The target is DUF1640 domain-containing protein from Helcococcus ovis; the sequence shown may be a single domain of it.

Target: MNRTFLKGLGLEQEAIEAIMAEYGTDVNGLKDKVSKLEEDKKSLEDSLKSFEGVDIKKLQEDNENLKNTYENQIKDIKISNAIEKALSGANAKHSDLLIGKFDKGKIKITKDGNIEGIDKLLKFFLFFQVVETKRL

Starting binder, a 67-residue minibinder: SSRREQIIELMKQVFEMARKVARSGSEEDEEVLLTLIYNLLVELADISDEEFEEIMEEFAEEMMKEN

Predicted starting complex, target first:
Amino acid sequence: MNRTFLKGLGLEQEAIEAIMAEYGTDVNGLKDKVSKLEEDKKSLEDSLKSFEGVDIKKLQEDNENLKNTYENQIKDIKISNAIEKALSGANAKHSDLLIGKFDKGKIKITKDGNIEGIDKLLKFFLFFQVVETKRL
Amino acid sequence: SSRREQIIELMKQVFEMARKVARSGSEEDEEVLLTLIYNLLVELADISDEEFEEIMEEFAEEMMKEN
């Protein structure tokens, strides 16, 4: 689009100027959009380069494996502590050496991090302690 | 036998083994005791508080009769 083309159509000078102003506004708007998209593209390309050599799938797998490992260790500690409390009422001395032998897959932990059934188990061992104290 | 009877039997086994461990201090007996406690915990996790209290009352009555 240029002024020579519009003159060839027989348009008045004032009309040509109005058309060229509107055309210029549209072209500049499109140029601005292209410039922004090129900046955005470069910013995204730079961000992608910062992730080169990073295997996101492997990191997600490693994080999930680590989470599962810590959850199992926390579960072991909670089970060990609960059993040690229960066994102190029974006067047992070596429970910590044997805790690693449990099939912990059957132990249920609530969303609050409590072992399901532990309160009942502790009540049971409090009764045992009372019975043993009276027997002695 | 019912689930209630199974839990009461397991409680008796835990009591008997806990007494044995207290006398002997044997690592083998402690391993058996830990297995019984683990099994009891699993069973107790699946029952209501009301059912547990009923079981404890029945177990306590049985233990008092044995004394």

The structures here are computed, and every effect on binding below is a computed estimate from the modelled interface, not a laboratory measurement.

Q: The parent is always the best design so far, at first the starting binder. Its A18 (helix 1) packs on target F128, E27 (helix 2) just reaches target L98, and F52 (helix 3) lies against target K120 and K123. Does the A18I+E27D+F52L mutant enhance binding to the target?

A: No, it is predicted to reduce binding, so the parent stays. I18 adds contact with target F125, D27 has no steady partner, and L52 still touches both lysines. Elsewhere, binder F15 loses target F124, F127 and V131, which may account for the drop. The three substitutions can't be separated here.

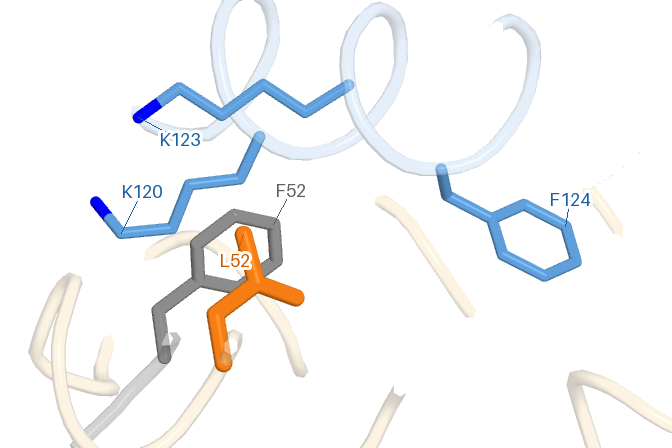
The F52L substitution near target K120, K123 and F124, with the old side chain gray, the new one orange and target residues blue. Only one of the repeated predictions is pictured each time, with dashes for its possible hydrogen bonds; the description keeps to bonds found in a majority of the models.

Q: In the same parent, E31 (helix 2) packs on target L98 and K101 and forms a salt bridge with K101. In helix 3, F52 covers target K120 and K123, and M56 sits on target F124 and F127. What's the likely effect of E31Y+F52W+M56Y?

A: Likely no real change, and the parent is kept. Y31 gives up the salt bridge but packs on target L98 and F102; W52 keeps both lysines; Y56 touches K123 and F127. Perhaps the new aromatic contacts roughly offset the lost charge pairing.

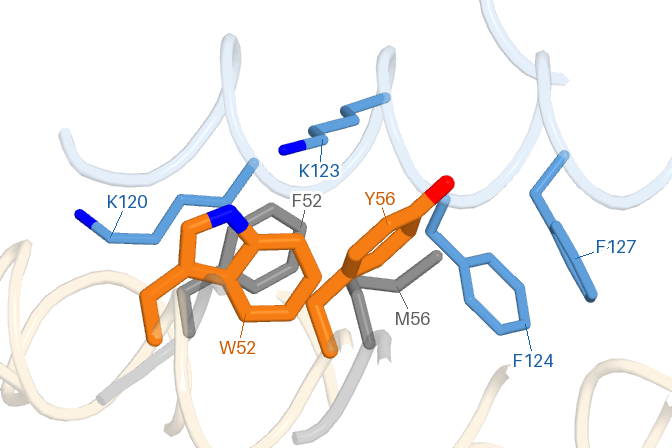
F52W and M56Y beside target K120, K123, F124 and F127.

Q: E30, near the start of helix 2 in the parent, uses its side chain to hydrogen-bond the backbone of target K93. In what direction, if any, would E30M move binding to the target?

A: Downward, by prediction, so E30 remains. M30 makes only slight contact with target N91 and H94. Methionine's side chain can't replace the carboxylate's hydrogen bond, a plausible cause of the loss, though binder F15 also loses target F124 and F127 in this model.

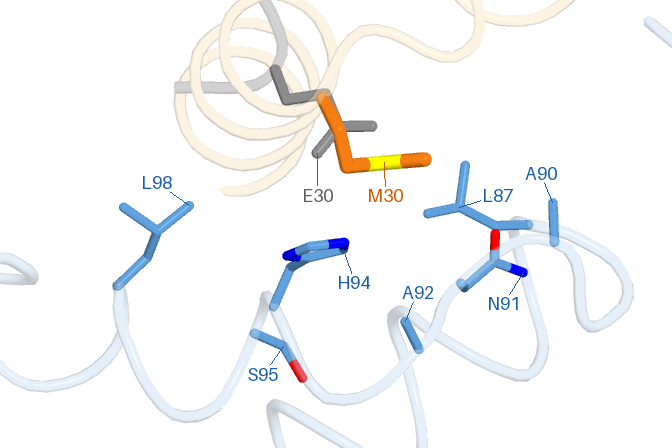
E30M among target L87, A90, N91, A92, H94, S95 and L98.

Q: The parent's R19 (helix 1) packs on target F128, E132 and R135 and pairs its charge with E132. A22 (helix 1) lightly touches target A90, while L41 (helix 2) fills a site formed by target I107, I115, G117 and L121. True or false: relative to the parent, R19K+A22R+L41S would favor binding to the target.

A: False; it is predicted to disfavor binding strongly, and the parent stands. The model doesn't place this mutant reliably, so its new contacts can't be read. Putting a small polar serine in a largely nonpolar site is one likely problem, but the trio doesn't show which substitution matters most.

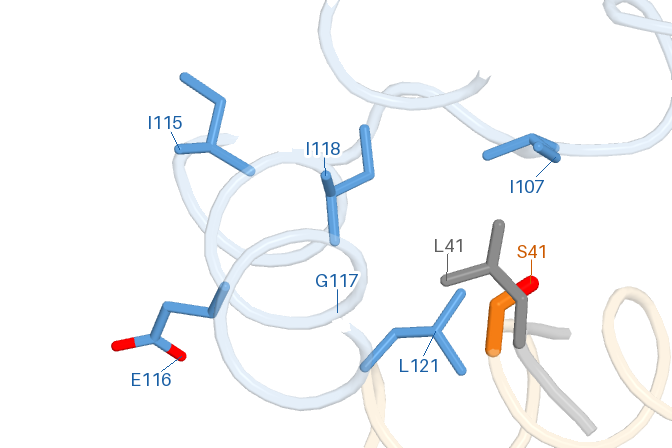
L41S near target I107, I115, E116, G117, I118 and L121.

Q: Now L41 of the same parent, with the same neighbours, is changed alone. Classify the effect of L41F on binding to the target as increased, decreased, or unchanged.

A: Unchanged, as far as the prediction can tell; L41 is retained. F41 keeps all the leucine's contacts and adds target I118. The site seems to tolerate a larger side chain as long as it is nonpolar, without rewarding the extra bulk.

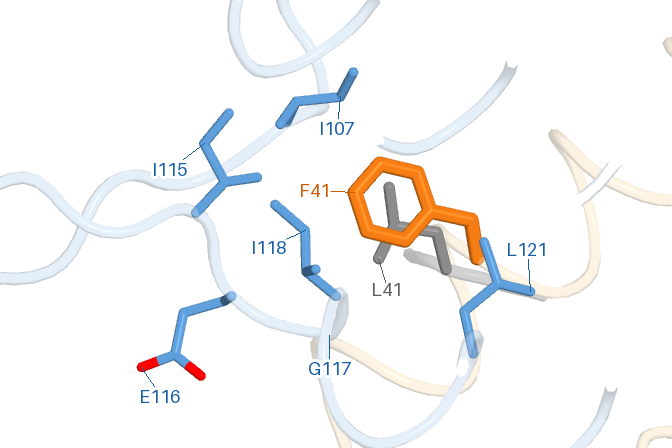
L41F near target I107, I115, E116, G117, I118 and L121.

Q: In the parent, E31 (helix 2) has its salt bridge with target K101, V42 (helix 2) packs on target K106, and N67, at the chain's end, grazes target V131. Predict the outcome of E31M+V42W+N67W on complex formation with the target.

A: Complex formation is predicted to be disfavoured, and the parent is unchanged. The mutant's pose is too uncertain to list new contacts. Methionine cannot form the K101 salt bridge, which may contribute, but nothing here isolates it from the two added tryptophans.

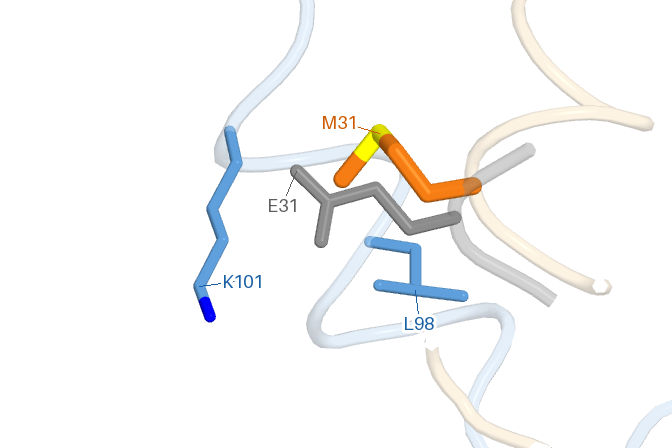
E31M near target L98 and K101.

Q: Two helix 1 residues of the parent are small: A18, on target F128, and A22, lightly touching target A90. M63 (helix 3) lightly touches target F127. Does the A18L+A22R+M63V mutant enhance binding to the target?

A: Yes, it is predicted to enhance binding, and it becomes the new parent. L18 reaches target L87, F125 and F128; R22 packs on A90 and F128; V63 packs on V131. Larger side chains probably fill space that the alanines left open. The E31 salt bridge with K101 disappears, yet the trio still comes out ahead.

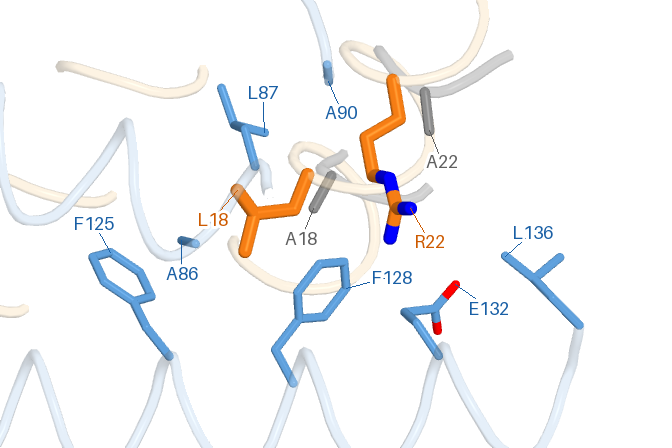
A18L and A22R near target A86, L87, A90, F125, F128, E132 and L136.

Q: In this new parent, I37 (helix 2) packs on target I83, L121 and F125. What's the likely effect of I37Q?

A: Likely a large loss in binding, so I37 stays. No dependable pose emerges, and the new contacts are unknown. The probable reason is polarity: glutamine's amide is a poor match for three nonpolar neighbours, and this is the only substitution made.

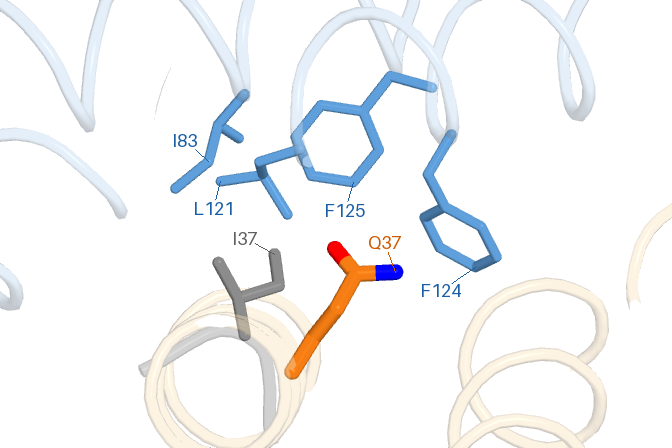
I37Q laid onto the parent's pose, with target I83, L121, F124 and F125.

Q: The parent's F52 (helix 3) still rests on target K120 and K123. In what direction, if any, would F52L, on its own, move binding to the target?

A: Downward, according to the prediction, and F52 is kept. L52 holds K120 but loses K123. An aromatic ring can interact favourably with lysine's positive charge in a way leucine cannot, which may be the difference. Binder F15 also loses target F124 and F127.

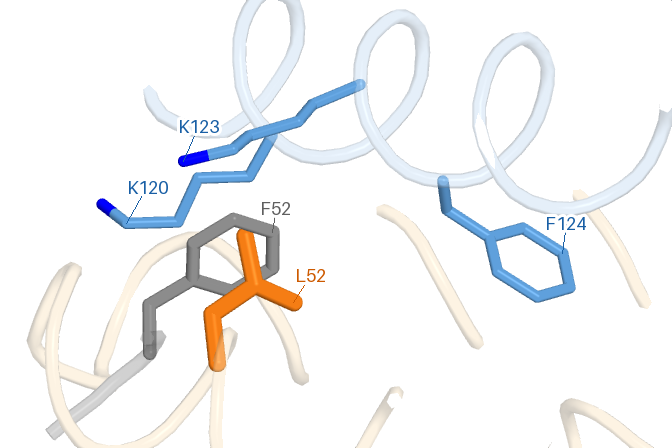
F52L near target K120, K123 and F124.

Q: In the same parent, E27 (helix 2) packs on target L98. E30 (helix 2) packs on target H94, and its side chain hydrogen-bonds the backbone of target S95. F52 (helix 3) covers target K120 and K123. True or false: relative to the parent, E27Y+E30M+F52E would favor binding to the target.

A: False; binding is predicted to be strongly disfavoured, and the parent carries on. The mutant has no trustworthy pose. Losing the F52 ring is a likely part of the trouble, even though glutamate's charge is opposite to that of the nearby lysines. The shares of the three substitutions remain unknown.

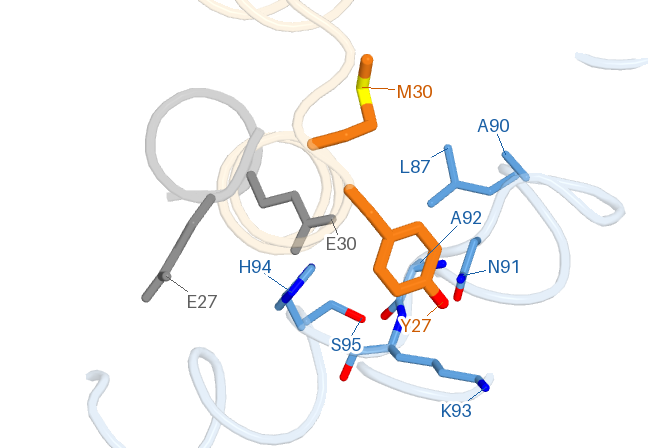
E27Y and E30M laid onto the parent's pose, with target L87, A90, N91, A92, K93, H94 and S95.

Q: Three helix 2 positions of the parent change: E31, which packs on target L98; L34, which packs on target I83, S95, L98, I99 and F102; and A45, which packs on target E116. Classify the effect of E31G+L34Y+A45D on binding to the target as increased, decreased, or unchanged.

A: Decreased, and by a large predicted margin; the parent remains. Its contacts can't be read with any confidence. Aspartate would bring negative charge close to target E116, a plausible source of repulsion, but glycine in the helix and the bulkier tyrosine are confounded with it.

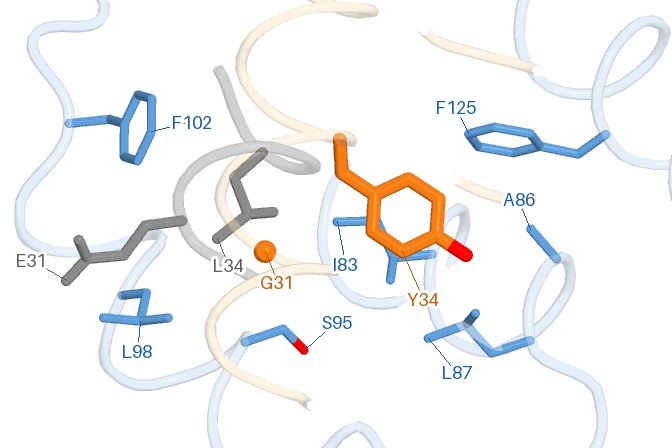
E31G and L34Y laid onto the parent's pose, with target I83, A86, L87, S95, L98, F102 and F125.

Q: Take the same parent, with E27 on target L98, E30 on H94 and hydrogen-bonded to the backbone of S95, and L34 on I83, S95, L98, I99 and F102. Predict the outcome of E27F+E30M+L34I, all in helix 2, on complex formation with the target.

A: Complex formation is predicted to be favoured, and this mutant becomes the parent. F27 packs on target H94 and L97, M30 on I83, H94, S95 and L98, and I34 on L98, I99 and F102. Greater nonpolar contact probably outweighs the lost E30 hydrogen bond. Which substitution helps most is unresolved.

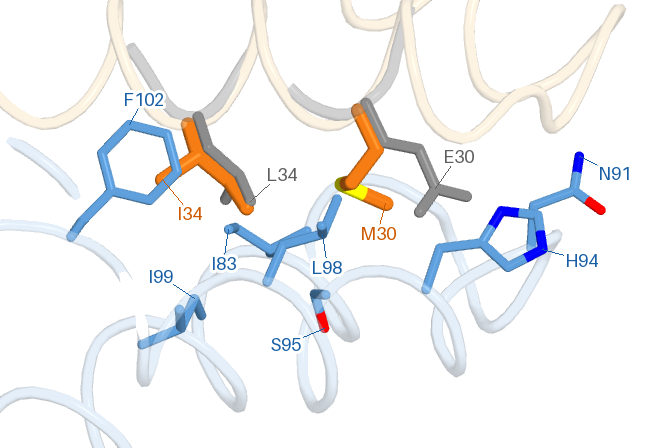
E30M and L34I near target I83, N91, H94, S95, L98, I99 and F102.

Q: In the updated parent, L41 packs on target I79, I107, I115, G117 and L121. L44 packs on K120 and L121, with a backbone hydrogen bond to K120, and A45 sits against E116. All three are in helix 2. Does the L41Q+L44I+A45L mutant enhance binding to the target?

A: No, it is predicted to reduce binding severely, so the parent is kept. Q41 gains side-chain hydrogen bonds to the backbone of target K108 and E116, but its packing shrinks to I107 and K108. I44 and L45 keep their predecessors' contacts. The lost nonpolar packing at 41 is the likeliest visible reason, though not an isolated one.

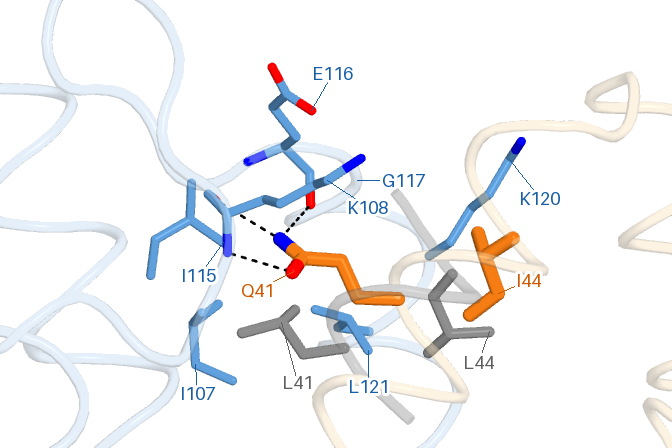
L41Q and L44I near target I107, K108, I115, E116, G117, K120 and L121.

Q: The parent's F15 (helix 1) packs on target F124, F127, F128 and V131. In helix 2, I34 packs on L98, I99 and F102, and Y38 on I79, F102, K104 and I107. What's the likely effect of F15L+I34T+Y38R?

A: Likely a large loss in binding, and the parent stays. L15 keeps only target F128, T34 only F102, and R38 packs on F102 and D103 while its side chain hydrogen-bonds the D103 backbone. Together the changes give up much nonpolar contact, a reasonable explanation that doesn't single out one substitution.

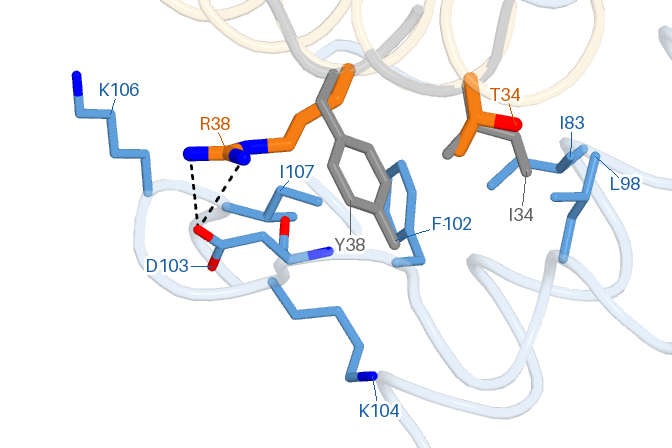
I34T and Y38R near target I83, L98, F102, D103, K104, K106 and I107.

Q: In the parent, G25, in the loop before helix 2, makes a backbone hydrogen bond to target H94. In helix 3, F59 packs on target F124 and F127, and A60 on F127. In what direction, if any, would G25H+F59I+A60I move binding to the target?

A: Sharply downward, by prediction, leaving the parent in place. With no reliable pose, the new contacts stay unknown. Isoleucine removes the aromatic ring at 59 and adds bulk at 60, so a poorer fit against the target phenylalanines is possible, but G25H could matter as well.

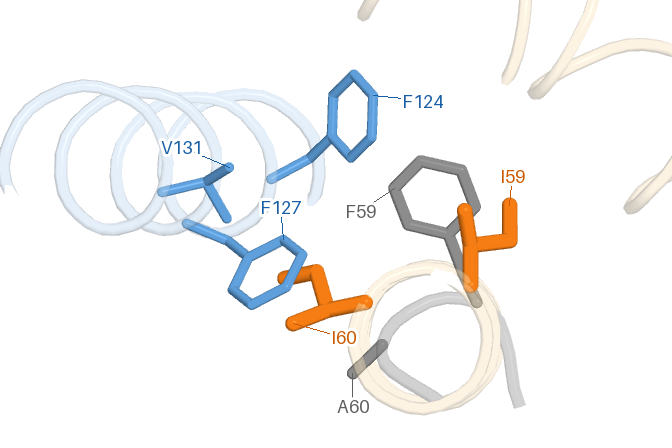
F59I and A60I laid onto the parent's pose, with target F124, F127 and V131.

Q: Y38 (helix 2) of the parent packs on target I79, F102, K104 and I107. True or false: relative to the parent, Y38L would favor binding to the target.

A: True, and by a wide predicted margin; this mutant is the new parent. L38 touches the same four residues, so the contacts alone don't explain the size of the gain. Leucine lacks tyrosine's polar hydroxyl, which may suit these mostly nonpolar surroundings better.

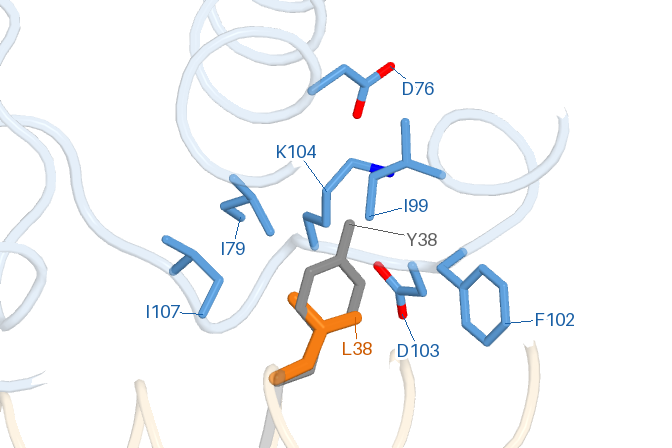
Y38L near target D76, I79, I99, F102, D103, K104 and I107.

Q: F15 (helix 1) of this parent packs on target F124, F127, F128 and V131. Classify the effect of F15M on binding to the target as increased, decreased, or unchanged.

A: Unchanged, within what the prediction can resolve, so F15 is retained. M15 packs only on F128, but binder R22 gains side-chain hydrogen bonds to target S88 and the backbone of A86. Those may compensate; methionine is also still nonpolar.

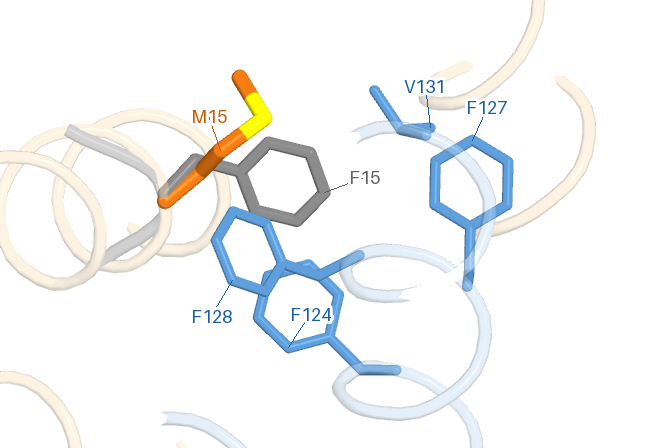
F15M near target F124, F127, F128 and V131.

Q: In the parent, L18 (helix 1) packs on target A86, L87, F125 and F128. R22 (helix 1) packs on L87 and F128 and has a backbone hydrogen bond to N91, and I37 (helix 2) packs on I83, L121 and F125. Predict the outcome of L18G+R22A+I37T on complex formation with the target.

A: Complex formation is predicted to be strongly disfavoured, and the parent holds. G18 barely reaches F128, A22 has no steady partner, and T37 keeps all three of its neighbours. Lost side-chain bulk on helix 1 is a likely factor, though the effects are not separable.

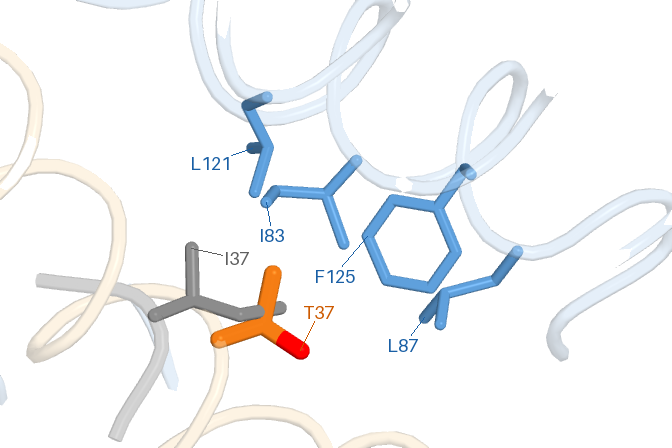
I37T near target I83, L87, L121 and F125.

The overall best is therefore the Y38L mutant, which also carries A18L, A22R, E27F, E30M, L34I and M63V. It is predicted to bind far better than the starting binder.

Final binder: SSRREQIIELMKQVFEMLRKVRRSGSFEDMEVLITLILNLLVELADISDEEFEEIMEEFAEEVMKEN

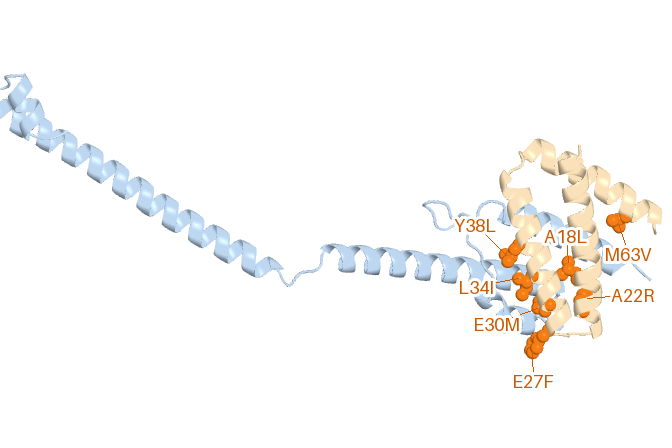
The whole final complex, target pale blue and binder pale orange, with side chains that differ from the start as orange spheres.

What does this target want from a binder? The predictions favor a nonpolar helix 2. Position 37 should stay nonpolar, since I37Q alone is costly. L41 tolerates phenylalanine, while serine and glutamine appear only in failing combinations. Leucine at 38 is the clearest single gain; isoleucine at 34 and phenylalanine at 27 arrive in a favourable group. Position 30 depends on context: methionine hurts alone in the starting binder but belongs to that later group.

On helix 1, leucine at 18 and arginine at 22 are favored together with V63, though arginine at 22 also occurs in a failing trio. Position 15 accepts methionine as well as phenylalanine. On helix 3, an aromatic residue at 52 suits target K120 and K123: leucine is worse, and tryptophan is tolerated within a neutral trio. Acidic D49 and E53, never varied, form salt bridges with those lysines in the final model. Avoid polar side chains facing the target's nonpolar residues, and be wary of negative charge near target E116 and of changes at F59 and A60, where the evidence comes only from combinations.